The target was a YhcH/YjgK/YiaL family protein from the FCB group.

Target sequence: MENPVAKTIGTCERKRVVMIKDSVANVDLYSSVSRRLSGALSYLKTVSADMFEEETVEIEGQDVYAMHQLYETKSEEGRLYESHVTYIDVQYVLRGSEVIRVRDAGDLDVTTAYNAENDVTLYQLDDGTDVQLVSGDFVVLFPHDAHVPQLQTDRPSQVKKIVIKVRV

Starting minibinder sequence: SDEEDLEFVMEILEKKENRQKTEKDKEKVREFKEKVKREYEEKKGSGEILTFTLRLGGRKFLLVMRN

Computed backbone of the complex, before any changes:
């Protein structure tokens, strides 16, 4: 039985670049990528850690919008990989540090089929590439990049995070 | 296309090289560019996931590619 999300992901698997992690100091180097992604990266430079609150900000309607998040990191216990079909994630740590585990969605076992209402597929936890983000780091996660965000480094710690959804 | 993705990566890396303030750091980026090009060519069509890390000024640039 085929999962509709798996077929959509398979169509997107032609890209050679799976993931990029870089510093916000370098977002200007990405001006030649898609207009939406470039706009998303530029937005990151406009946000201050002072008076940071959870909110959603439209950068370009529903084509590009940012979610400001505040949370404490946790261990991987009970966590699942997630992936998205309609949007690319730009995940940026404004304050604090976390680990995001990343793996090709095609290598994972689906536990919850794609739900178009929230643009999420869930997968059973497994190994992967642990990407550490500290203040000023962003990662670009494409639809094939299943990820487990908000993981602690050594111990739980507070994070101010911006997740930008960039419509494909 | 695969060639467009590699060209995109090389463009980003060229810009990184040009903005470095020391020749030592420029050379680090240059060597990284050559490593990415070399592994791209050596493992072309393998389907292998390649992970590249470049450290500049205490910061890491991470690039993951499916070859």
């Amino acid at each position: 039985m085929e999962n509709p999300v798996a077929k959509t992901i398979g169509t997107c698997e032609r890209k050679r670049v799976v993931m990029i992690k870089d510093s916000v100091a370098n977002v200007d180097l990405y001006s030649s990528v898609s207009r939406r992604l470039s706009g998303a990266l530029s937005y990151l430079k406009t946000v201050s850690a002072d008076m940071f609150e959870e909110e959603t900000v439209e950068i370009e309607g529903q084509d590009v919008y940012a979610m400001h998040q505040l949370y404490e990191t946790k261990s991987e216990e009970g966590r699942l990989y997630e992936s998205h079909v309609t949007y690319i994630d730009v995940q940026y740590v404004l304050r604090g540090s976390e680990v995001i585990r990343v793996r090709d969605a095609g290598d994972l076992d689906v536990t919850t089929a794609y739900n178009a209402e929230n643009d999420v597929t869930l997968y059973q936890l497994d190994d992967g590439t642990d990407v550490q983000l500290v203040s000023g780091d962003f990662v670009v996660l494409f639809p094939h990049d299943a990820h487990v965000p908000q993981l602690q480094t050594d111990r739980p710690s507070q994070v101010k995070k911006i997740v930008i959804k960039v419509r494909v | 296309s695969d060639e467009e993705d590699l060209e995109f990566v090389m463009e980003i890396l060229e810009k990184k090289e040009n903005r470095q303030k020391t020749e030592k750091d420029k050379e680090k980026v240059r060597e990284f560019k050559e490593k990415v090009k070399r592994e791209y060519e050596e493992k072309k069509g393998s389907g292998e996931i390649l992970t590249f890390t470049l450290r500049l000024g205490g910061r890491k640039f991470l690039l993951v590619m499916r070859n």

All structures and binding outcomes described here were predicted by computer, and none was measured in an assay.

## Mutant 1: Lys15Tyr/Lys60Trp

Lys15, in the binder's first helix, rested against target Leu29, while Lys60, in its second strand, only grazed target Lys21. The predicted effect of the two swaps was strongly unfavorable for binding. The mutant could not be placed reliably on the target. Either bulky ring may have been hard to accommodate, but their effects could not be separated.

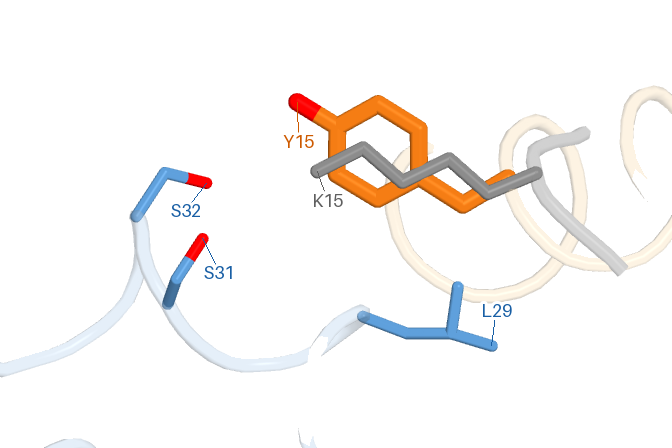
Lys15Tyr beside target Leu29, Ser31 and Ser32, with the old side chain in gray, the new one in orange and target residues in blue. These views use one predicted model apiece and draw its polar contacts as dashes; the text goes by what most predictions agree on, which may be fewer bonds.

## Mutant 2: Lys15Glu

This swap reversed the charge of binder Lys15, the neighbor of target Leu29. It seemed to hurt predicted binding badly. Glu15 still touched Leu29, but binder Arg19, one helical turn away, lost its hydrogen bond to target Asn26 and its salt bridge to target Asp28. The new negative charge may have disturbed that polar network.

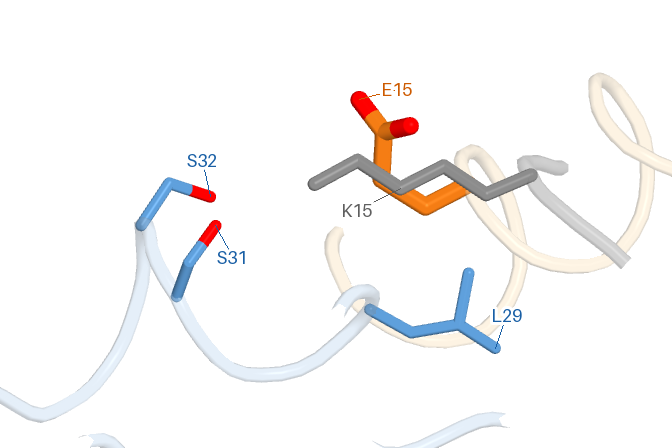
Lys15Glu with target Leu29, Ser31 and Ser32.

## Mutant 3: Lys60Glu

Binder Lys60, which made only glancing contact with target Lys21, became an acid. Predicted binding to the target was improved. Glu60 formed a salt bridge with Lys21, so the likely reason was that an attractive pair had replaced neighboring positive charges. This mutant became the best design so far.

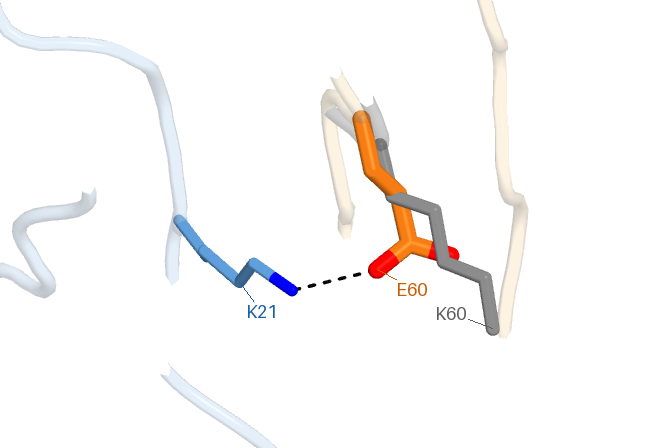
Lys60Glu with target Lys21.

## Mutant 4: Glu60Arg

Arginine replaced binder Glu60, the salt-bridge partner of target Lys21. With this swap, the binder was predicted to hold the target less firmly. Arg60 hardly reached Lys21 and the bridge was gone, supporting the idea that this position needed a negative charge. Glu60 stayed.

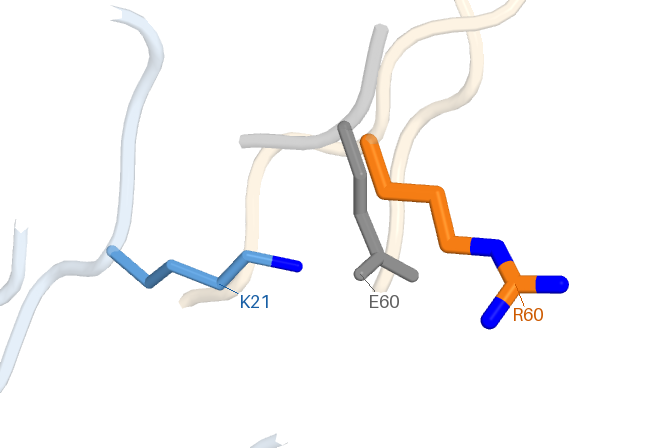
Glu60Arg with target Lys21.

## Mutant 5: Arg19Trp

Arg19, in the binder's first helix, hydrogen-bonded to target Asn26, formed a salt bridge with Asp28 and leaned on Leu29. The computed effect of the swap was highly unfavorable for binding. Trp19 lay against Asp28 and Leu29 but made neither polar interaction, and binder Phe8 shifted from target Tyr30 toward Val17. A large neutral ring was probably a poor substitute for a positive charge beside an aspartate.

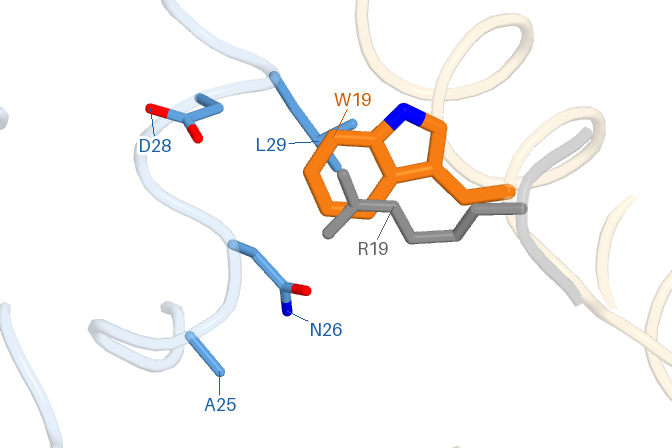
Arg19Trp with target Ala25, Asn26, Asp28 and Leu29.

## Mutant 6: Phe8Met/Val64Met

Phe8, in the binder's first helix, touched target Ile20, Tyr30 and Val33. Val64, in its second strand, lay against target Val18 and Met19 and made backbone hydrogen bonds with both. Together the swaps seemed to help predicted binding, and both were carried into the new best design so far.

Met8 contacted target Val17 and Val33. Met64 kept the backbone bonds, and its side chain met Met19 and Thr129, although binder Arg66 lost a salt bridge to target Asp107. Flexible methionines may have fitted these largely nonpolar surfaces better, but neither swap could be credited alone.

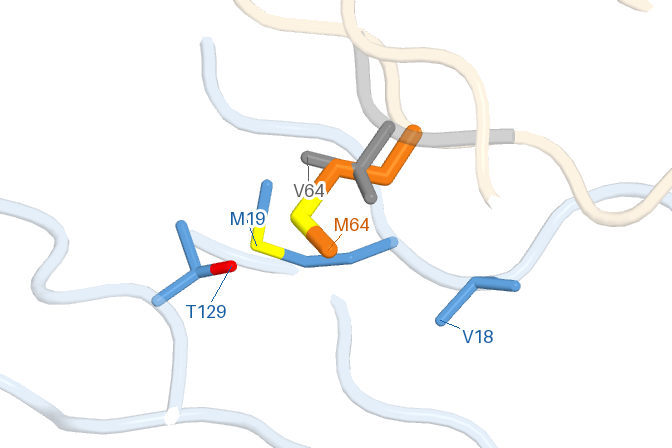
Val64Met with target Val18, Met19 and Thr129.

## Mutant 7: Lys15Gly/Tyr40Trp

In the best design so far, Lys15 touched target Leu29 and hydrogen-bonded to Ser32, while Tyr40, in the binder's second helix, had no consistent partner on the target. Predicted binding under these swaps was roughly preserved, and neither was kept. Gly15 only skimmed Leu29, Trp40 reached target Arg16, and binder Asn67 gained a backbone hydrogen bond to that arginine. Either the lysine's contacts were dispensable or the new ones offset their loss.

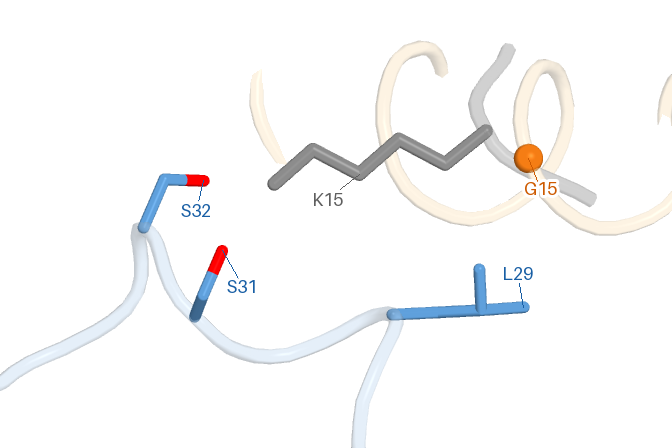
Lys15Gly with target Leu29, Ser31 and Ser32.

## Mutant 8: Arg59Lys

Arg59, in the binder's second strand, hydrogen-bonded to the backbone of target Ser135 and Gly136 and formed a salt bridge with Asp137. With lysine there, the modelled binder held the target about as firmly. Lys59 gave up those interactions and settled against target Ser23, suggesting that the arginine's network mattered less than it appeared to. The swap was not adopted.

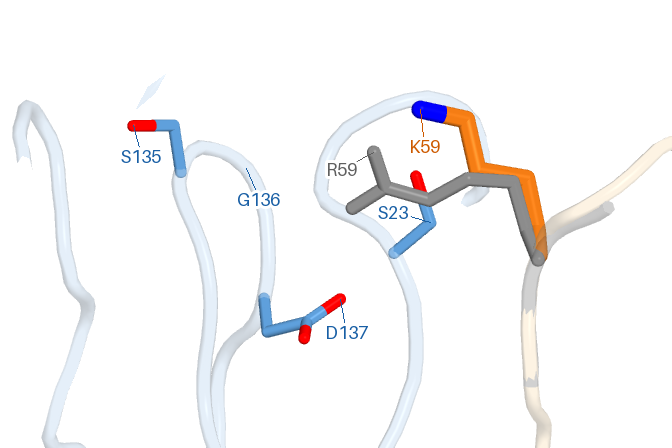
Arg59Lys with target Ser23, Ser135, Gly136 and Asp137.

## Mutant 9: Lys15Val

Valine replaced binder Lys15, which touched target Leu29 and bonded to Ser32. The predicted effect was very unfavorable for binding. Val15 kept only the Leu29 contact, while binder Arg59 and Arg66 lost hydrogen bonds to the backbone of target Gly136 and Arg16, respectively. The glycine mutant had also lacked the Ser32 bond, so its loss was an incomplete explanation. Valine's branching close to the backbone may have shifted how the helix sat.

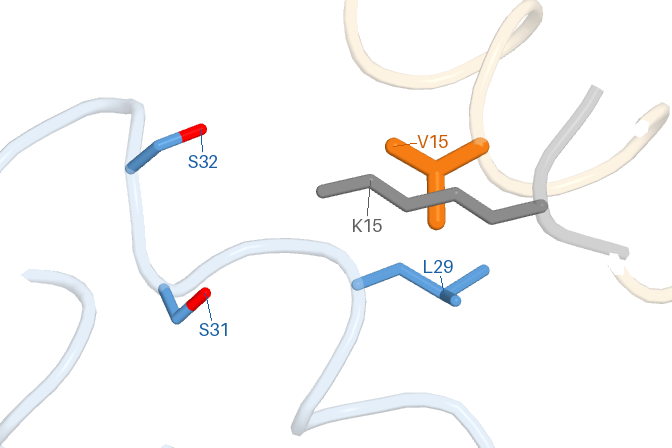
Lys15Val with target Leu29, Ser31 and Ser32.

## Mutant 10: Leu62Met

Leu62, in the binder's second strand, contacted target Met19, Lys21 and Val131 and shared a backbone hydrogen bond with Lys21. The swap seemed to matter little for predicted binding. Met62 reproduced all these contacts, and binder Met64 additionally reached target Val102. Another nonpolar chain of similar size apparently served equally well, and Leu62 was retained.

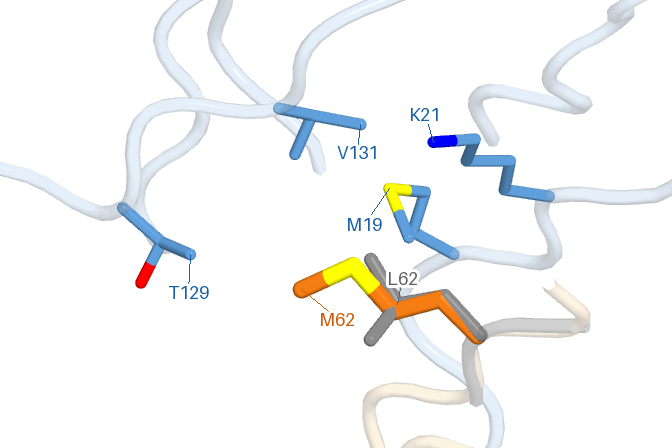
Leu62Met with target Met19, Lys21, Thr129 and Val131.

## Mutant 11: Ile49Val

This swap shortened Ile49, in the binder's first strand, which just brushed target Val18. Computed binding to the target was improved, making this the best design so far.

Val49 itself had no lasting contact with the target. Binder Arg66 moved its backbone hydrogen bond from target Arg16 to Val17 and nestled against that valine, which binder Asp5 no longer leaned on. Binder Met64 gained target Val102 but lost its backbone bond to Val18. The benefit was probably indirect, perhaps from letting the second strand settle differently.

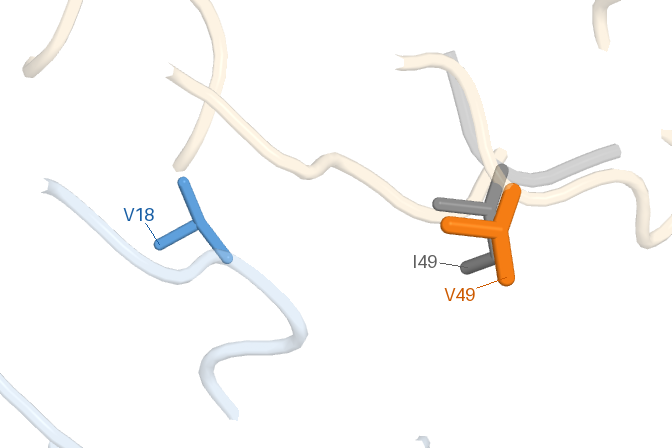
Ile49Val with target Val18.

## Mutant 12: Ile12Lys

Ile12, in the binder's first helix, sat against target Tyr30 and Val33. With lysine in its place, the binder was predicted to hold the target far less firmly, and no dependable bound arrangement emerged. The likely cause was the cost of putting a charge into a hydrophobic patch.

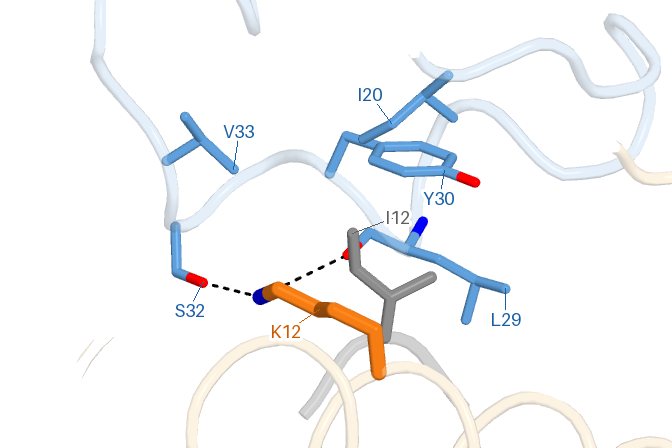
Ile12Lys with target Ile20, Leu29, Tyr30, Ser32 and Val33.

## Mutant 13: Phe61Leu

Phe61, in the binder's second strand, covered target Ile20 and Asp22. The modelled effect of the swap was unfavorable for binding. Leu61 touched Asp22 but no longer Ile20. Binder Lys16 also lost its salt bridge to Asp22, and binder Arg19 and Arg59 lost hydrogen bonds to target Asn26 and Ser135, respectively. Despite some new contacts elsewhere, the smaller side chain probably left a gap that unsettled its polar neighbors.

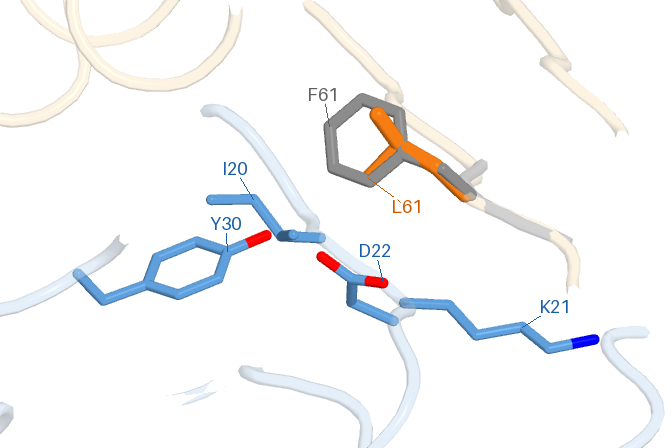
Phe61Leu with target Ile20, Lys21, Asp22 and Tyr30.

## Mutant 14: Leu62His

Histidine replaced binder Leu62, which now lay against target Met19 and Lys21. The swap seemed to hurt predicted binding. His62 kept its contact and backbone bond with Lys21 but lost Met19. Amid other rearrangements, binder Glu60 lost its salt bridge to Lys21 and binder Met64 left target Val102. A rigid, polar ring probably suited this nonpolar spot less well than leucine or methionine.

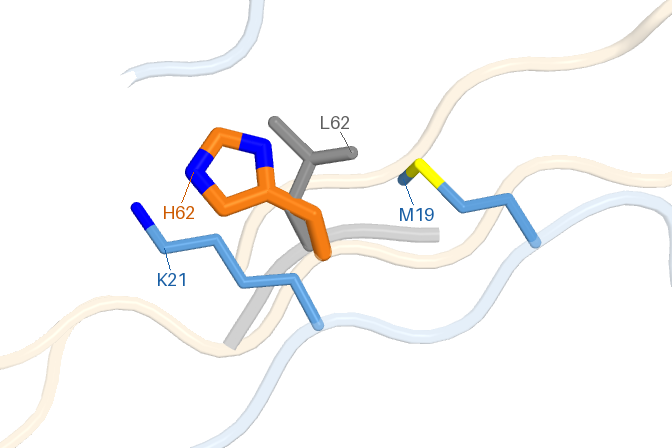
Leu62His with target Met19 and Lys21.

## Mutant 15: Met8Tyr

Binder Met8, by this point touching target Arg16 and Val33, became tyrosine. Predicted binding to the target was impaired. Tyr8 contacted target Ile20 and Val33, much as the original phenylalanine had. A few contacts appeared elsewhere, but binder Ile12 lost target Val33 and binder Arg66 slipped off target Val17. The stiff ring may have crowded a space that methionine could adapt to.

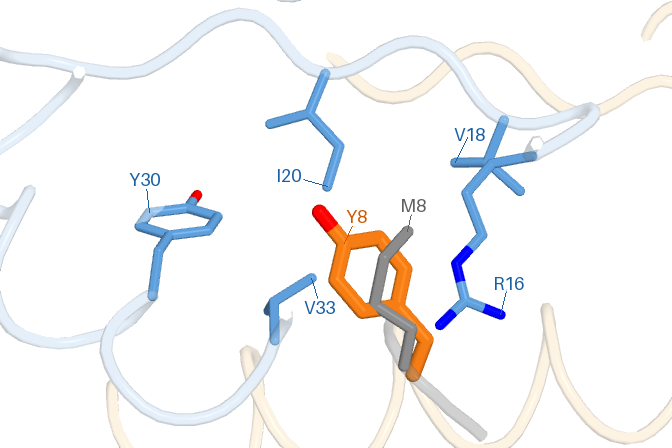
Met8Tyr with target Arg16, Val18, Ile20, Tyr30 and Val33.

## Mutant 16: Ser1Asp/Leu63Arg

Ser1, at the binder's tip, grazed target Lys15, and Leu63, in its second strand, rested on target Ile20. With these swaps, the binder was expected to hold the target much less firmly. Asp1 made only slight contact with target Arg14. Arg63 still touched Ile20 and hydrogen-bonded to the backbone of target Val18, but binder Ile12 lost target Val33 and binder Arg66 lost its hold on target Val17. A charge among nonpolar residues made Arg63 the likelier cause, though it was not tested alone.

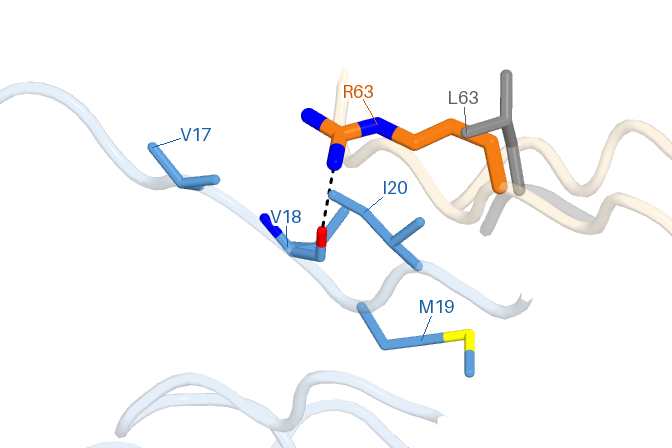
Leu63Arg with target Val17, Val18, Met19 and Ile20.

## Mutant 17: Lys15Ile

Isoleucine replaced binder Lys15, the partner of target Leu29 and Ser32. The computed effect was strongly unfavorable for binding. Ile15 kept Leu29 but not Ser32. Binder Arg19, Arg59 and Met64 lost their links to target Asn26, Gly136 and Val102, respectively. As with valine, branching near the backbone may have displaced the helix, although the contacts did not establish this.

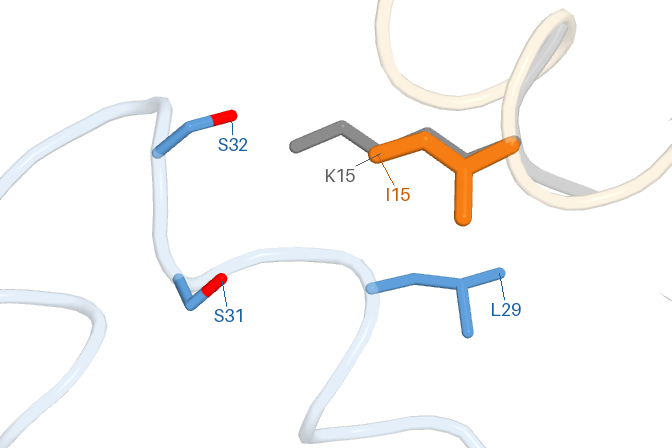
Lys15Ile with target Leu29, Ser31 and Ser32.

## Mutant 18: Leu62Tyr

Tyrosine replaced binder Leu62, which contacted target Met19 and Lys21. The swap seemed to hurt predicted binding severely. Tyr62 kept those contacts and the backbone bond to Lys21. Farther along the strand, however, binder Arg66 lost its interactions with target Val17 and Asp107 and came close to the like-charged target Arg14. The large ring may have pushed the strand out of position.

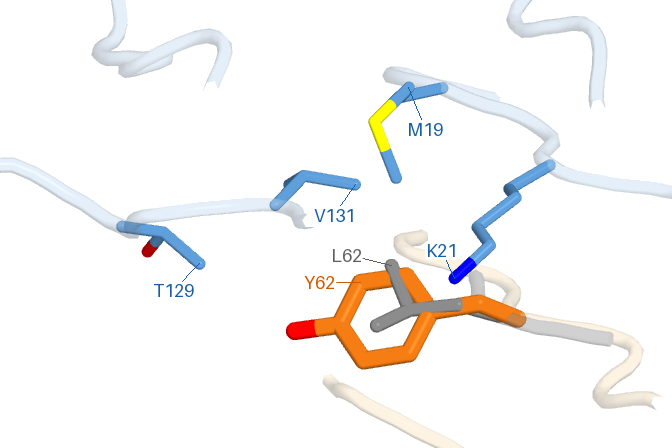
Leu62Tyr with target Met19, Lys21, Thr129 and Val131.

## What the predictions favor

The best design overall was mutant 11, carrying Phe8Met/Ile49Val/Lys60Glu/Val64Met. It was predicted to bind far better than the starting design, with a confidently modelled interface.

Final sequence: SDEEDLEMVMEILEKKENRQKTEKDKEKVREFKEKVKREYEEKKGSGEVLTFTLRLGGREFLLMMRN

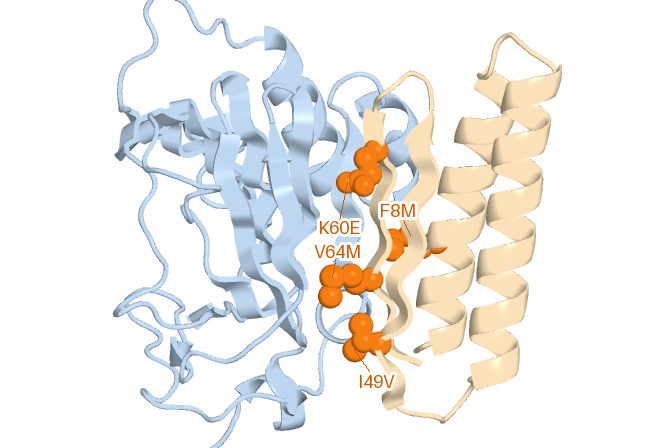
The final complex, with the target in pale blue, the binder in pale orange and the side chains that differ from the start as orange spheres.

The predictions favored a binder that gripped this target with a strand and a helix. The strand made backbone hydrogen bonds to target Val17, Met19 and Lys21. Along it, the preferred side chains were an acid at position 60 facing target Lys21, phenylalanine at 61 over Ile20, and leucine or methionine at 62 against Met19. Leu63 and Met64 extended the nonpolar contact, though each was tested only in a paired swap, and Arg66 met target Asp104 and Asp107. Position 59 accepted arginine or lysine, and on the other strand valine did better than isoleucine at 49.

On the helix, the predictions favored flexible methionine at position 8 and hydrophobic isoleucine at 12 against target Val33, with arginine at 19 for target Asn26 and Asp28. Lysine, beside target Leu29 and Ser32, was the safest choice at 15, where glycine was tolerated in combination with Tyr40Trp.

They argued against a positive charge at 12, 60 and probably 63, tyrosine at 8, tryptophan at 19, leucine at 61, rings at 62, and glutamate, valine or isoleucine at 15.